User: The target is a Holliday junction resolvase: MANPNKAKGDKYERDVLAICRAAGYPWAERTRPGRREDEGDIHLAPGVILQTKDVATVAWREWLSQLADQVRCARATHGALIVKRRGTAGRAPLHLAVMPLEQYLALVAEAGYTTRED

The starting minibinder, 93 residues long, is: NGPLNEKYFKQIEPFLKKLAKDPLFKDDAKDLLERLKGVYKEPEFADFGEEAVKLYRSQMKKAKTAKEKKRAHDNFLFGIKKFTLRMEDKMAQ

Predicted complex (target, then binder):
């Protein structure tokens, strides 16, 4: 009998992958099964991994701790949780990119928005 | 399939050989070139190869700094890596 929680998680990974590919990441790919080390769910781009979550109850501390380990295992520079937030009252779901504040600041600095010149 | 596969492989191979001489990319580029030789005749290669060459050339043309050039090289190698892994998995089944 298929595990419905595994099937739901697999579907969300594929949904997120499709969003990434449409947004300009044609080489984004799901992590290969059978890896010894946990490298997250999606390799988005060189040095960038994603971990997807489609559950009702959030576990931010646990998820961010796991993400940090996945980034190290993948030898990545950046990572993010991609969290599905189901809409209420018929609203469309949100796909949130969640990361520690310092990781976000590093990305914004790489985009050239720091006020420091050195 | 065959002629387009050969066309794009002939464009990709020199790029990989050049990167294989660069200490930053040497090991990855050598490995990926050898692995690509094993899979470029798969029917999926022509579409992949066309896009990979187009994106790499565009990114290199726009790149002004060493950092931007490195990103273009990284993206190129990353795409080839994902394609080869996908084809090797398919062929192993």
């Amino acid at each position: 009998m298929a595990n419905p929680n595994k099937a739901k998680g697999d579907k969300y990974e594929r949904d997120v992958l499709a969003i990434c590919r449409a947004a300009g990441y044609p080489w984004a790919e799901r992590t290969r099964p059978g890896r010894r080390e946990d490298e997250g769910d999606i390799h988005l781009a060189p040095g960038v991994i994603l971990q997807t979550k489609d559950v009702a109850t959030v576990a931010w501390r646990e998820w961010l701790s796991q993400l940090a380990d996945q980034v190290r295992c993948a030898r990545a520079t950046h990572g993010a949780l991609i969290v599905k937030r189901r809409g209420t009252a018929g609203r469309a779901p949100l796909h949130l990119a969640v990361m520690p504040l310092e990781q976000y600041l590093a990305l914004v600095a790489e985009a050239g928005y720091t006020t420091r010149e050195d | 399939n065959g002629p387009l596969n050969e066309k794009y492989f002939k464009q990709i191979e020199p790029f990989l050989k050049k990167l294989a001489k660069d200490p930053l990319f040497k090991d990855d580029a050598k490995d990926l070139l050898e692995r690509l030789k094993g899979v470029y005749k798969e029917p999926e290669f022509a579409d992949f190869g066309e896009e990979a060459v187009k994106l790499y050339r565009s990114q290199m043309k726009k790149a002004k700094t060493a950092k931007e050039k490195k990103r273009a090289h990284d993206n190129f190698l990353f795409g080839i890596k994902k394609f080869t892994l996908r084809m090797e998995d398919k062929m192993a089944q």

How does it sit on the target?

Expert: The structures are computed, and every effect on binding is an estimate untested by experiment. The binder mainly uses its third and fourth helices. From the third, Phe48, Glu51, Ala52 and Leu55 gather around Trp27, in a target loop. From the fourth, Phe78 lies against the target's Trp27, His43, Leu44, Ala45 and Pro46. Binder Asp74 also meets Pro46, and Lys82 rests on target Glu29 and His43. Binder Arg86 forms a salt bridge with Glu29 but sits near the target's like-charged Arg21, while binder Asp89 pairs with target Arg32.

User: Does the K82M variant lose affinity for the target?

Expert: No, it is predicted to gain affinity. Methionine lies against the target's Glu29 and His43, just as lysine does. Lysine makes no salt bridge there, so a similarly long, uncharged chain probably keeps the packing without the cost of burying a charge. This candidate becomes the reference for comparison.

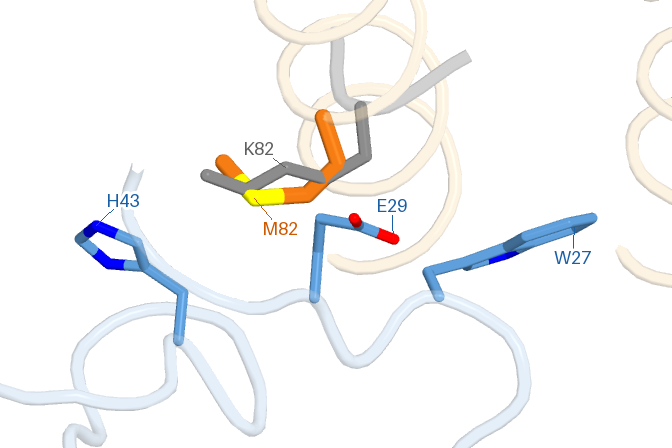
K82M beside target Trp27, Glu29 and His43, with the old side chain gray, the new one orange and target residues blue. Each close-up shows one of several predicted models, with close polar atoms joined by dashes; the text follows the consensus of the predictions, so the two can differ.

User: Is E51K with F78Y a gain-of-affinity pair?

Expert: No, predicted affinity drops sharply, and the binder has no reliable placement. In the reference, both positions touch target Trp27, and Phe78 also covers the stretch from His43 to Pro46. Either the charge reversal or the added hydroxyl could be responsible.

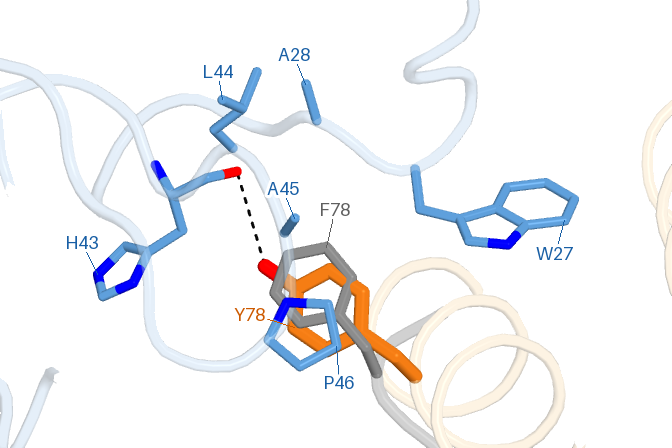
F78Y with target Trp27, Ala28 and His43 through Pro46.

User: Does D89H sacrifice binding strength?

Expert: No, predicted strength is about preserved. Asp89 forms salt bridges with the target's Arg32 and Arg35, whereas histidine finds no lasting partner, and binder Glu51 also leaves Trp27. Those bridges seem to add little, perhaps because water competes for the charges. The reference stays.

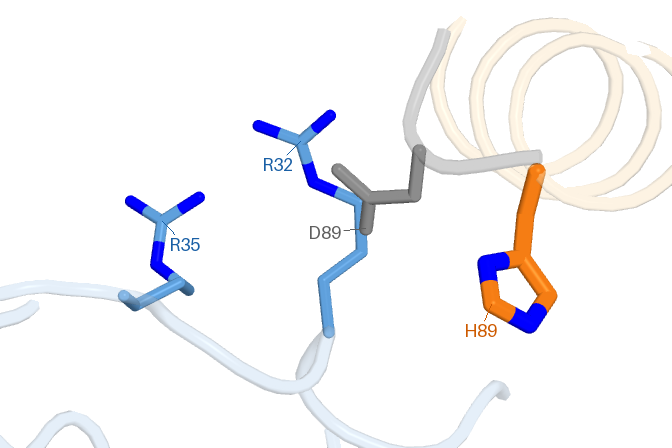
D89H with target Arg32 and Arg35.

User: Describe the change in predicted affinity resulting from F78I with D89I.

Expert: It falls steeply, and the model cannot settle on a complex. Branched isoleucine replaces both the flat ring on the target's Trp27 patch and the acid facing its arginines. Since losing that acid is tolerated with histidine, the missing ring is the likelier cause.

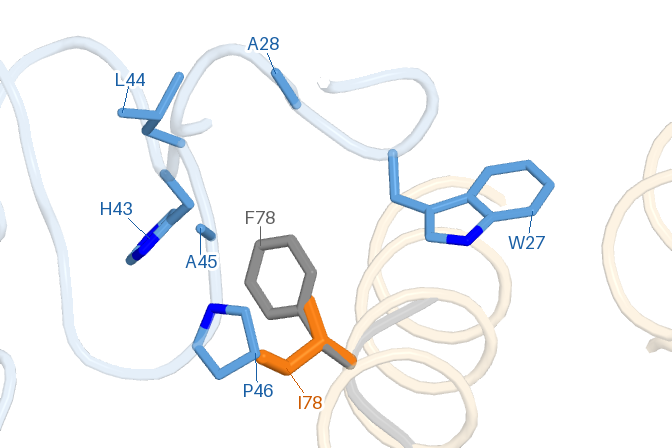
F78I laid onto the earlier design's pose, with target Trp27, Ala28 and His43 through Pro46.

User: I'm thinking about M82K and L85K for the binder. Worth it?

Expert: Probably not; binding is predicted to fall. Lys82 keeps target Glu29 but loses His43, and Lys85 grazes the like-charged Arg32, where leucine has no consistent contact. Binder Phe78 slips off His43 and Leu44. Binder Leu55 gains target Pro26, and Asn75 hydrogen-bonds to Trp27 through a backbone contact, apparently without compensating. This fits a preference for Met82, though Lys85 may contribute.

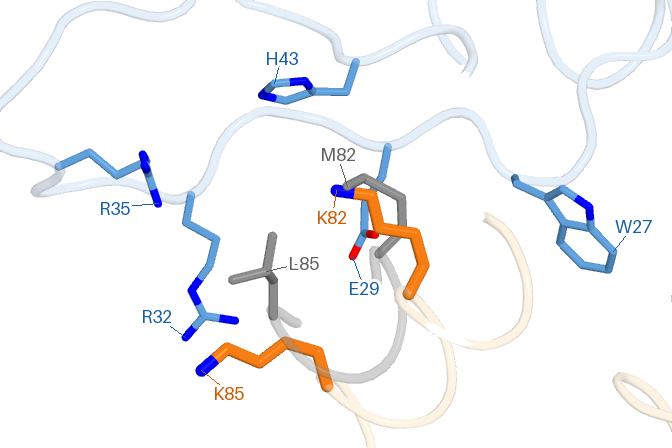
M82K and L85K with target Trp27, Glu29, Arg32, Arg35 and His43.

User: So if I introduce M82D, does binding go down?

Expert: Yes, predicted binding drops a long way, leaving no dependable arrangement. Aspartate is probably too short to reproduce methionine's packing on target Glu29 and His43, and it brings a negative charge toward Glu29.

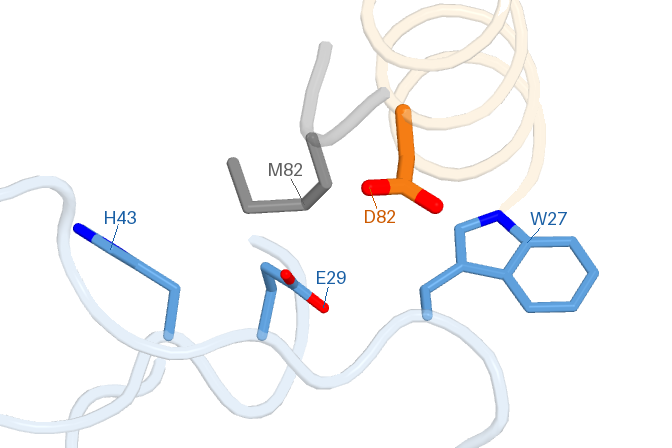
M82D with target Trp27, Glu29 and His43.

User: Does the A52Y variant lose affinity?

Expert: Yes, much of the predicted affinity is lost, and the docking becomes uncertain. The small Ala52 sits directly against target Trp27, so a tyrosine ring may simply not fit.

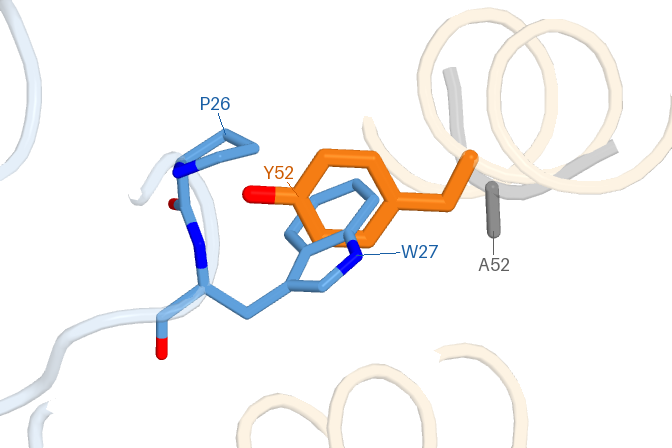
A52Y laid onto the earlier design's pose, with target Pro26 and Trp27.

User: Do A52L and N75L together give a gain in affinity?

Expert: Yes, predicted affinity improves. Leu52 keeps alanine's contact with target Trp27, while Leu75 settles against Trp27 and Pro46, which asparagine only brushes. Binder Met82 now reaches Trp27 too. A fuller nonpolar enclosure of the tryptophan is a plausible explanation, though neither leucine can be credited alone. Both join Met82 in the new reference.

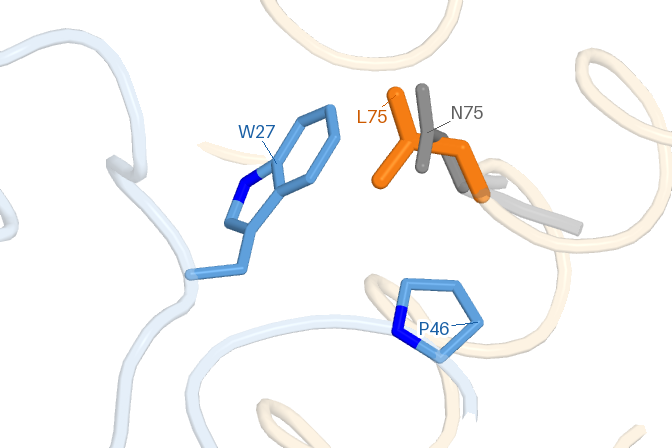
N75L with target Trp27 and Pro46.

User: Does F78L sacrifice binding strength?

Expert: Yes, predicted strength suffers heavily, and no convincing complex emerges. Leucine is still hydrophobic, so that property alone seems insufficient. Phenylalanine's broad, flat ring probably spans the target surface between Trp27 and the His43 to Pro46 stretch in a way leucine cannot.

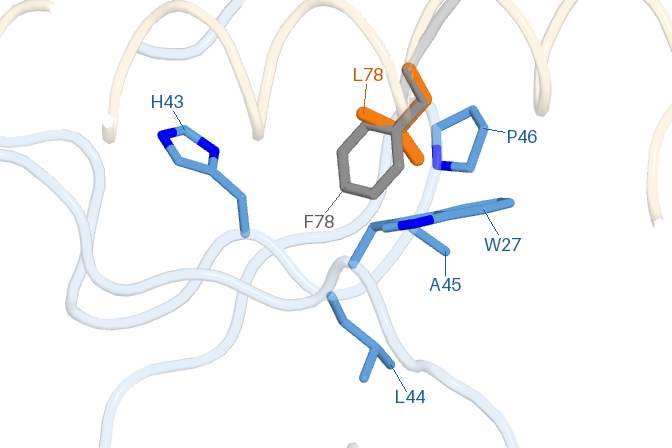
F78L laid onto the earlier design's pose, with target Trp27 and His43 through Pro46.

User: How does predicted affinity change with E51Q and M82E?

Expert: It falls a great deal. Gln51 holds target Trp27 but gives up Pro26. Glu82 loses methionine's contacts with Trp27 and His43 and touches only Glu29, acid against acid. The resemblance to M82D points toward position 82, although the two replacements are not separated.

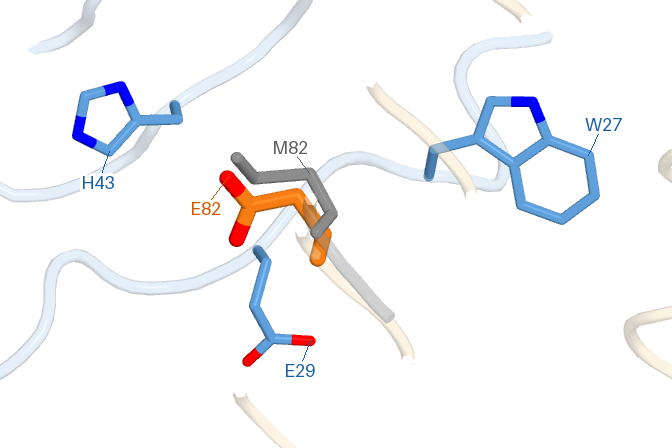
M82E with target Trp27, Glu29 and His43.

User: I'm considering R86N. Worth it?

Expert: Not for binding; little change is expected. Asparagine still touches target Glu29, trading the salt bridge for a hydrogen bond, and removes the positive charge near target Arg21. The lost attraction and relieved repulsion may cancel. The reference keeps Arg86.

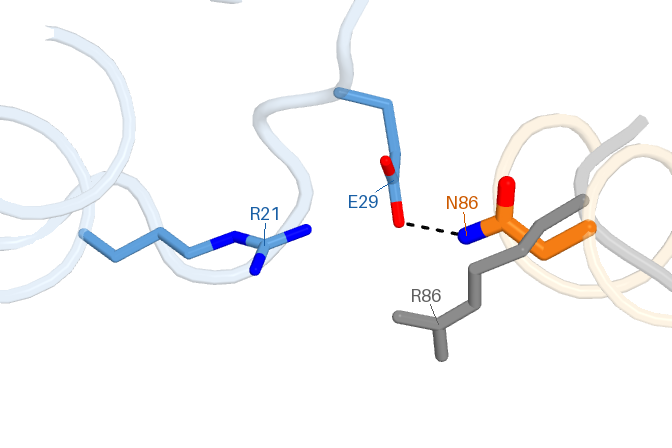
R86N with target Arg21 and Glu29.

User: If I introduce F78Y and D89Y, does binding go down?

Expert: Yes, it drops in the prediction. Tyr78 retains most of phenylalanine's packing and hydrogen-bonds to the target backbone at His43 and Ala45, but no longer packs against His43. Tyr89 lies on target Arg32 and Pro33, where aspartate by now only skims Arg32. Meanwhile binder Asp74 loses Pro46 and Met82 loses His43. The hydroxyl at 78 may shift the helix, but either tyrosine could be at fault.

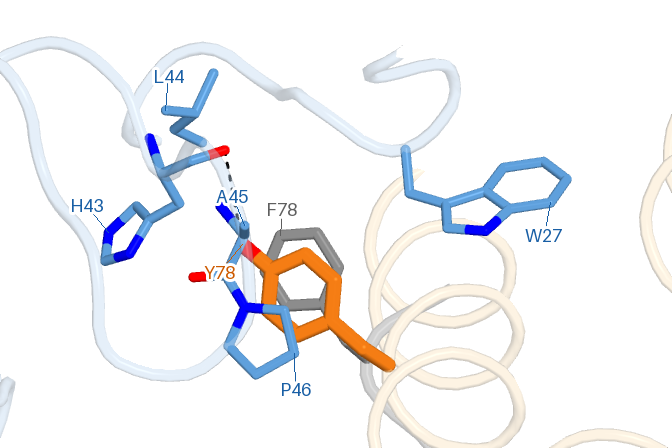
F78Y with target Trp27 and His43 through Pro46.

User: Does the L52Y variant lose affinity?

Expert: Yes, the predicted loss is large. Tyrosine still touches target Trp27, but binder Phe48 and Glu51 come away from it, and Met82 leaves His43. The bulky ring seems to keep its own contact by displacing its neighbors, consistent with A52Y.

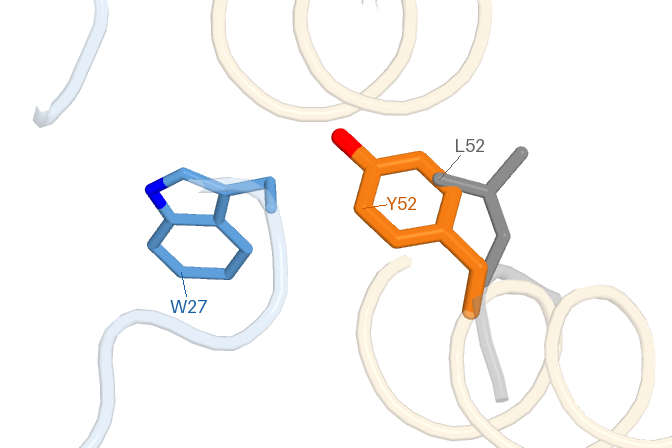
L52Y with target Trp27.

User: Is D89V a gain-of-affinity replacement?

Expert: Yes, modeled affinity improves. Aspartate's faint contact with target Arg32 gives way to valine resting on Pro33, a compact nonpolar side chain against a nonpolar ring. That may explain the gain, even though binder Leu55 leaves Trp27 and Arg86 loses its salt bridge to Glu29. Val89 is carried into the reference.

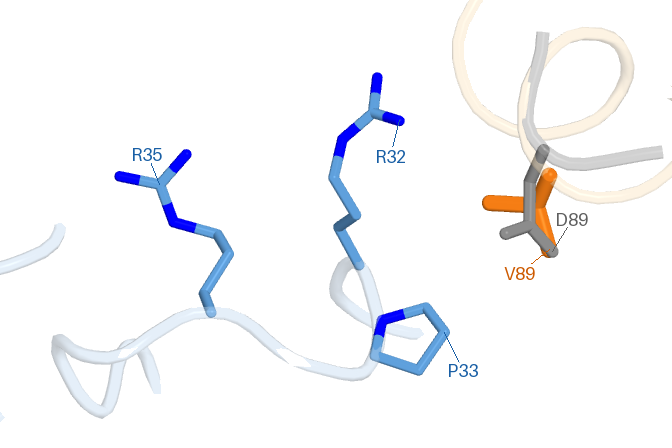
D89V with target Arg32, Pro33 and Arg35.

User: Do F78R and E88K sacrifice binding strength?

Expert: Yes, predicted strength collapses, with no trustworthy binding position. Arginine puts a charge into the largely nonpolar site of Phe78, while Lys88 replaces a glutamate that forms a salt bridge with target Arg32. Both could hurt, and their shares are unknown.

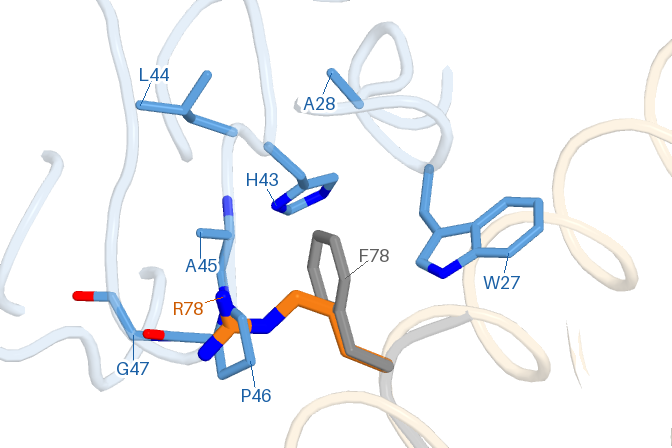
F78R laid onto the earlier design's pose, with target Trp27, Ala28 and His43 through Gly47.

User: Describe the change in predicted affinity from F78L with G79F.

Expert: It falls drastically, and the binder's placement is unresolved. Gly79 lies just within reach of target Trp27, but a ring there does not make up for the one removed next door. Because F78L alone has a similar effect, this says little about Phe79 itself.

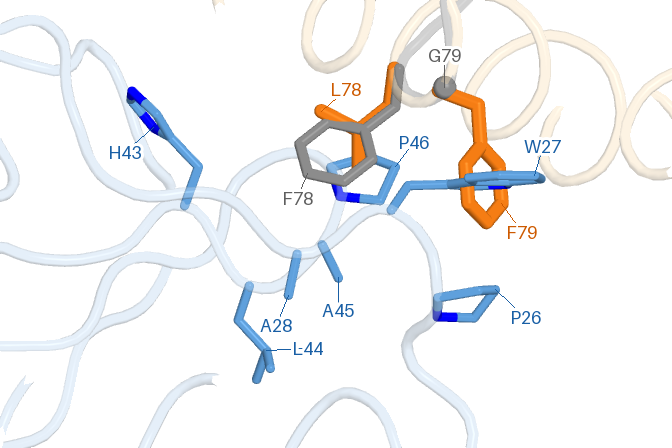
F78L and G79F laid onto the earlier design's pose, with target Pro26, Trp27, Ala28 and His43 through Pro46.

User: What about E51R? Worth it?

Expert: Not for binding, which is expected to stay about level. Glutamate rests on target Trp27, whereas arginine only grazes Pro26 and Trp27. Binder Leu55 regains Trp27 and Arg86 recovers its bridge to Glu29. Position 51 appears to tolerate either charge, which casts more suspicion on F78Y in the earlier pairing with E51K. The reference is unchanged.

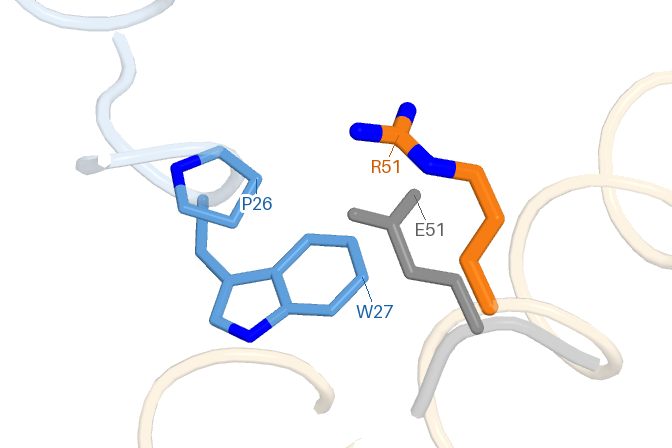
E51R with target Pro26 and Trp27.

User: So if I introduce F78Q, does binding go down?

Expert: Yes, computed binding plunges, and the model finds no clear fit. Glutamine's flexible, polar side chain presumably cannot supply the aromatic face that phenylalanine presents to target Trp27 and the His43 to Pro46 stretch.

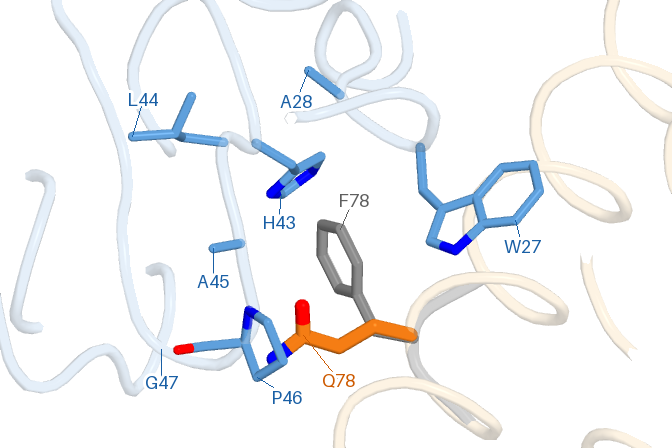
F78Q laid onto the earlier design's pose, with target Trp27, Ala28 and His43 through Gly47.

User: Does the variant with L75N and M82K lose affinity?

Expert: Yes, it is predicted to lose a great deal, with no well-defined complex. Restoring these starting residues removes Leu75 from target Trp27 and Pro46, and Met82 from Trp27, Glu29 and His43. The starting design does dock with both, so Leu52 or Val89 may depend on these nonpolar neighbors, but the contacts do not explain the size of the drop.

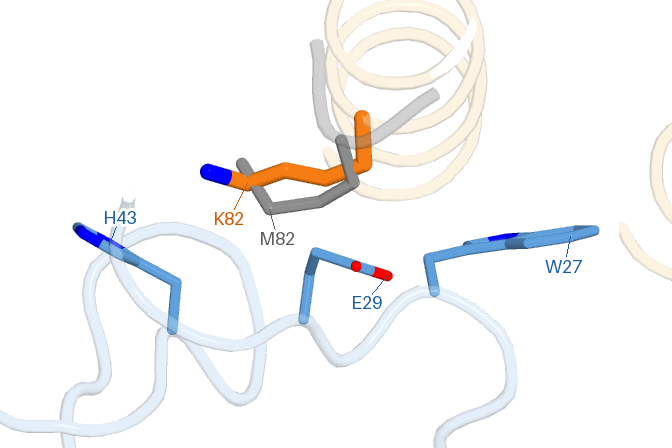
M82K with target Trp27, Glu29 and His43.

User: Which design comes out best overall?

Expert: The one carrying A52L, N75L, K82M and D89V. It is predicted to bind far better than the start, with a confidently modeled interface. Its sequence is: NGPLNEKYFKQIEPFLKKLAKDPLFKDDAKDLLERLKGVYKEPEFADFGEELVKLYRSQMKKAKTAKEKKRAHDLFLFGIKMFTLRMEVKMAQ

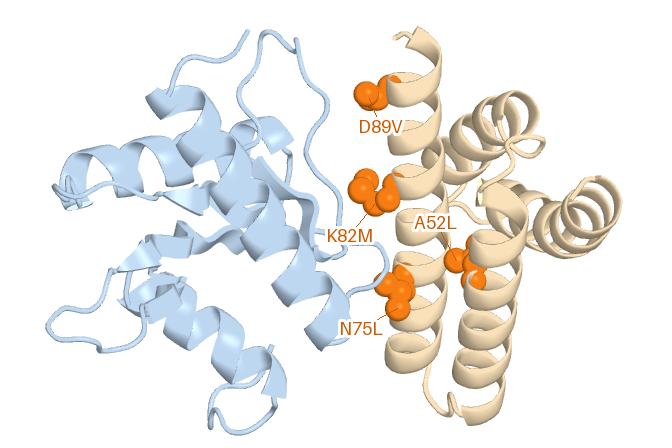
The whole final complex, with the target pale blue, the binder pale orange and side chains that differ from the start as orange spheres.

User: What does this target want from a binder?

Expert: The predictions favor a close, largely nonpolar fit around the target's Trp27 and its His43 to Pro46 stretch. Binder Phe78 is central: every candidate replacing it fares worse, including leucine and glutamine on their own. Position 82 suits a long, uncharged methionine that reaches Trp27, Glu29 and His43. Leucines at 52 and 75, favored as a pair, join Phe48 around the tryptophan, and a compact valine at 89 suits target Pro33.

Charge appears to matter less at the edges, where the binder tolerates Arg51 or Asn86. Its Glu88 pairs with target Arg32, though that bridge's value is not isolated. The predictions argue against losing the ring at 78, placing a charge at 82, especially an acid, or crowding Trp27 with tyrosine at 52.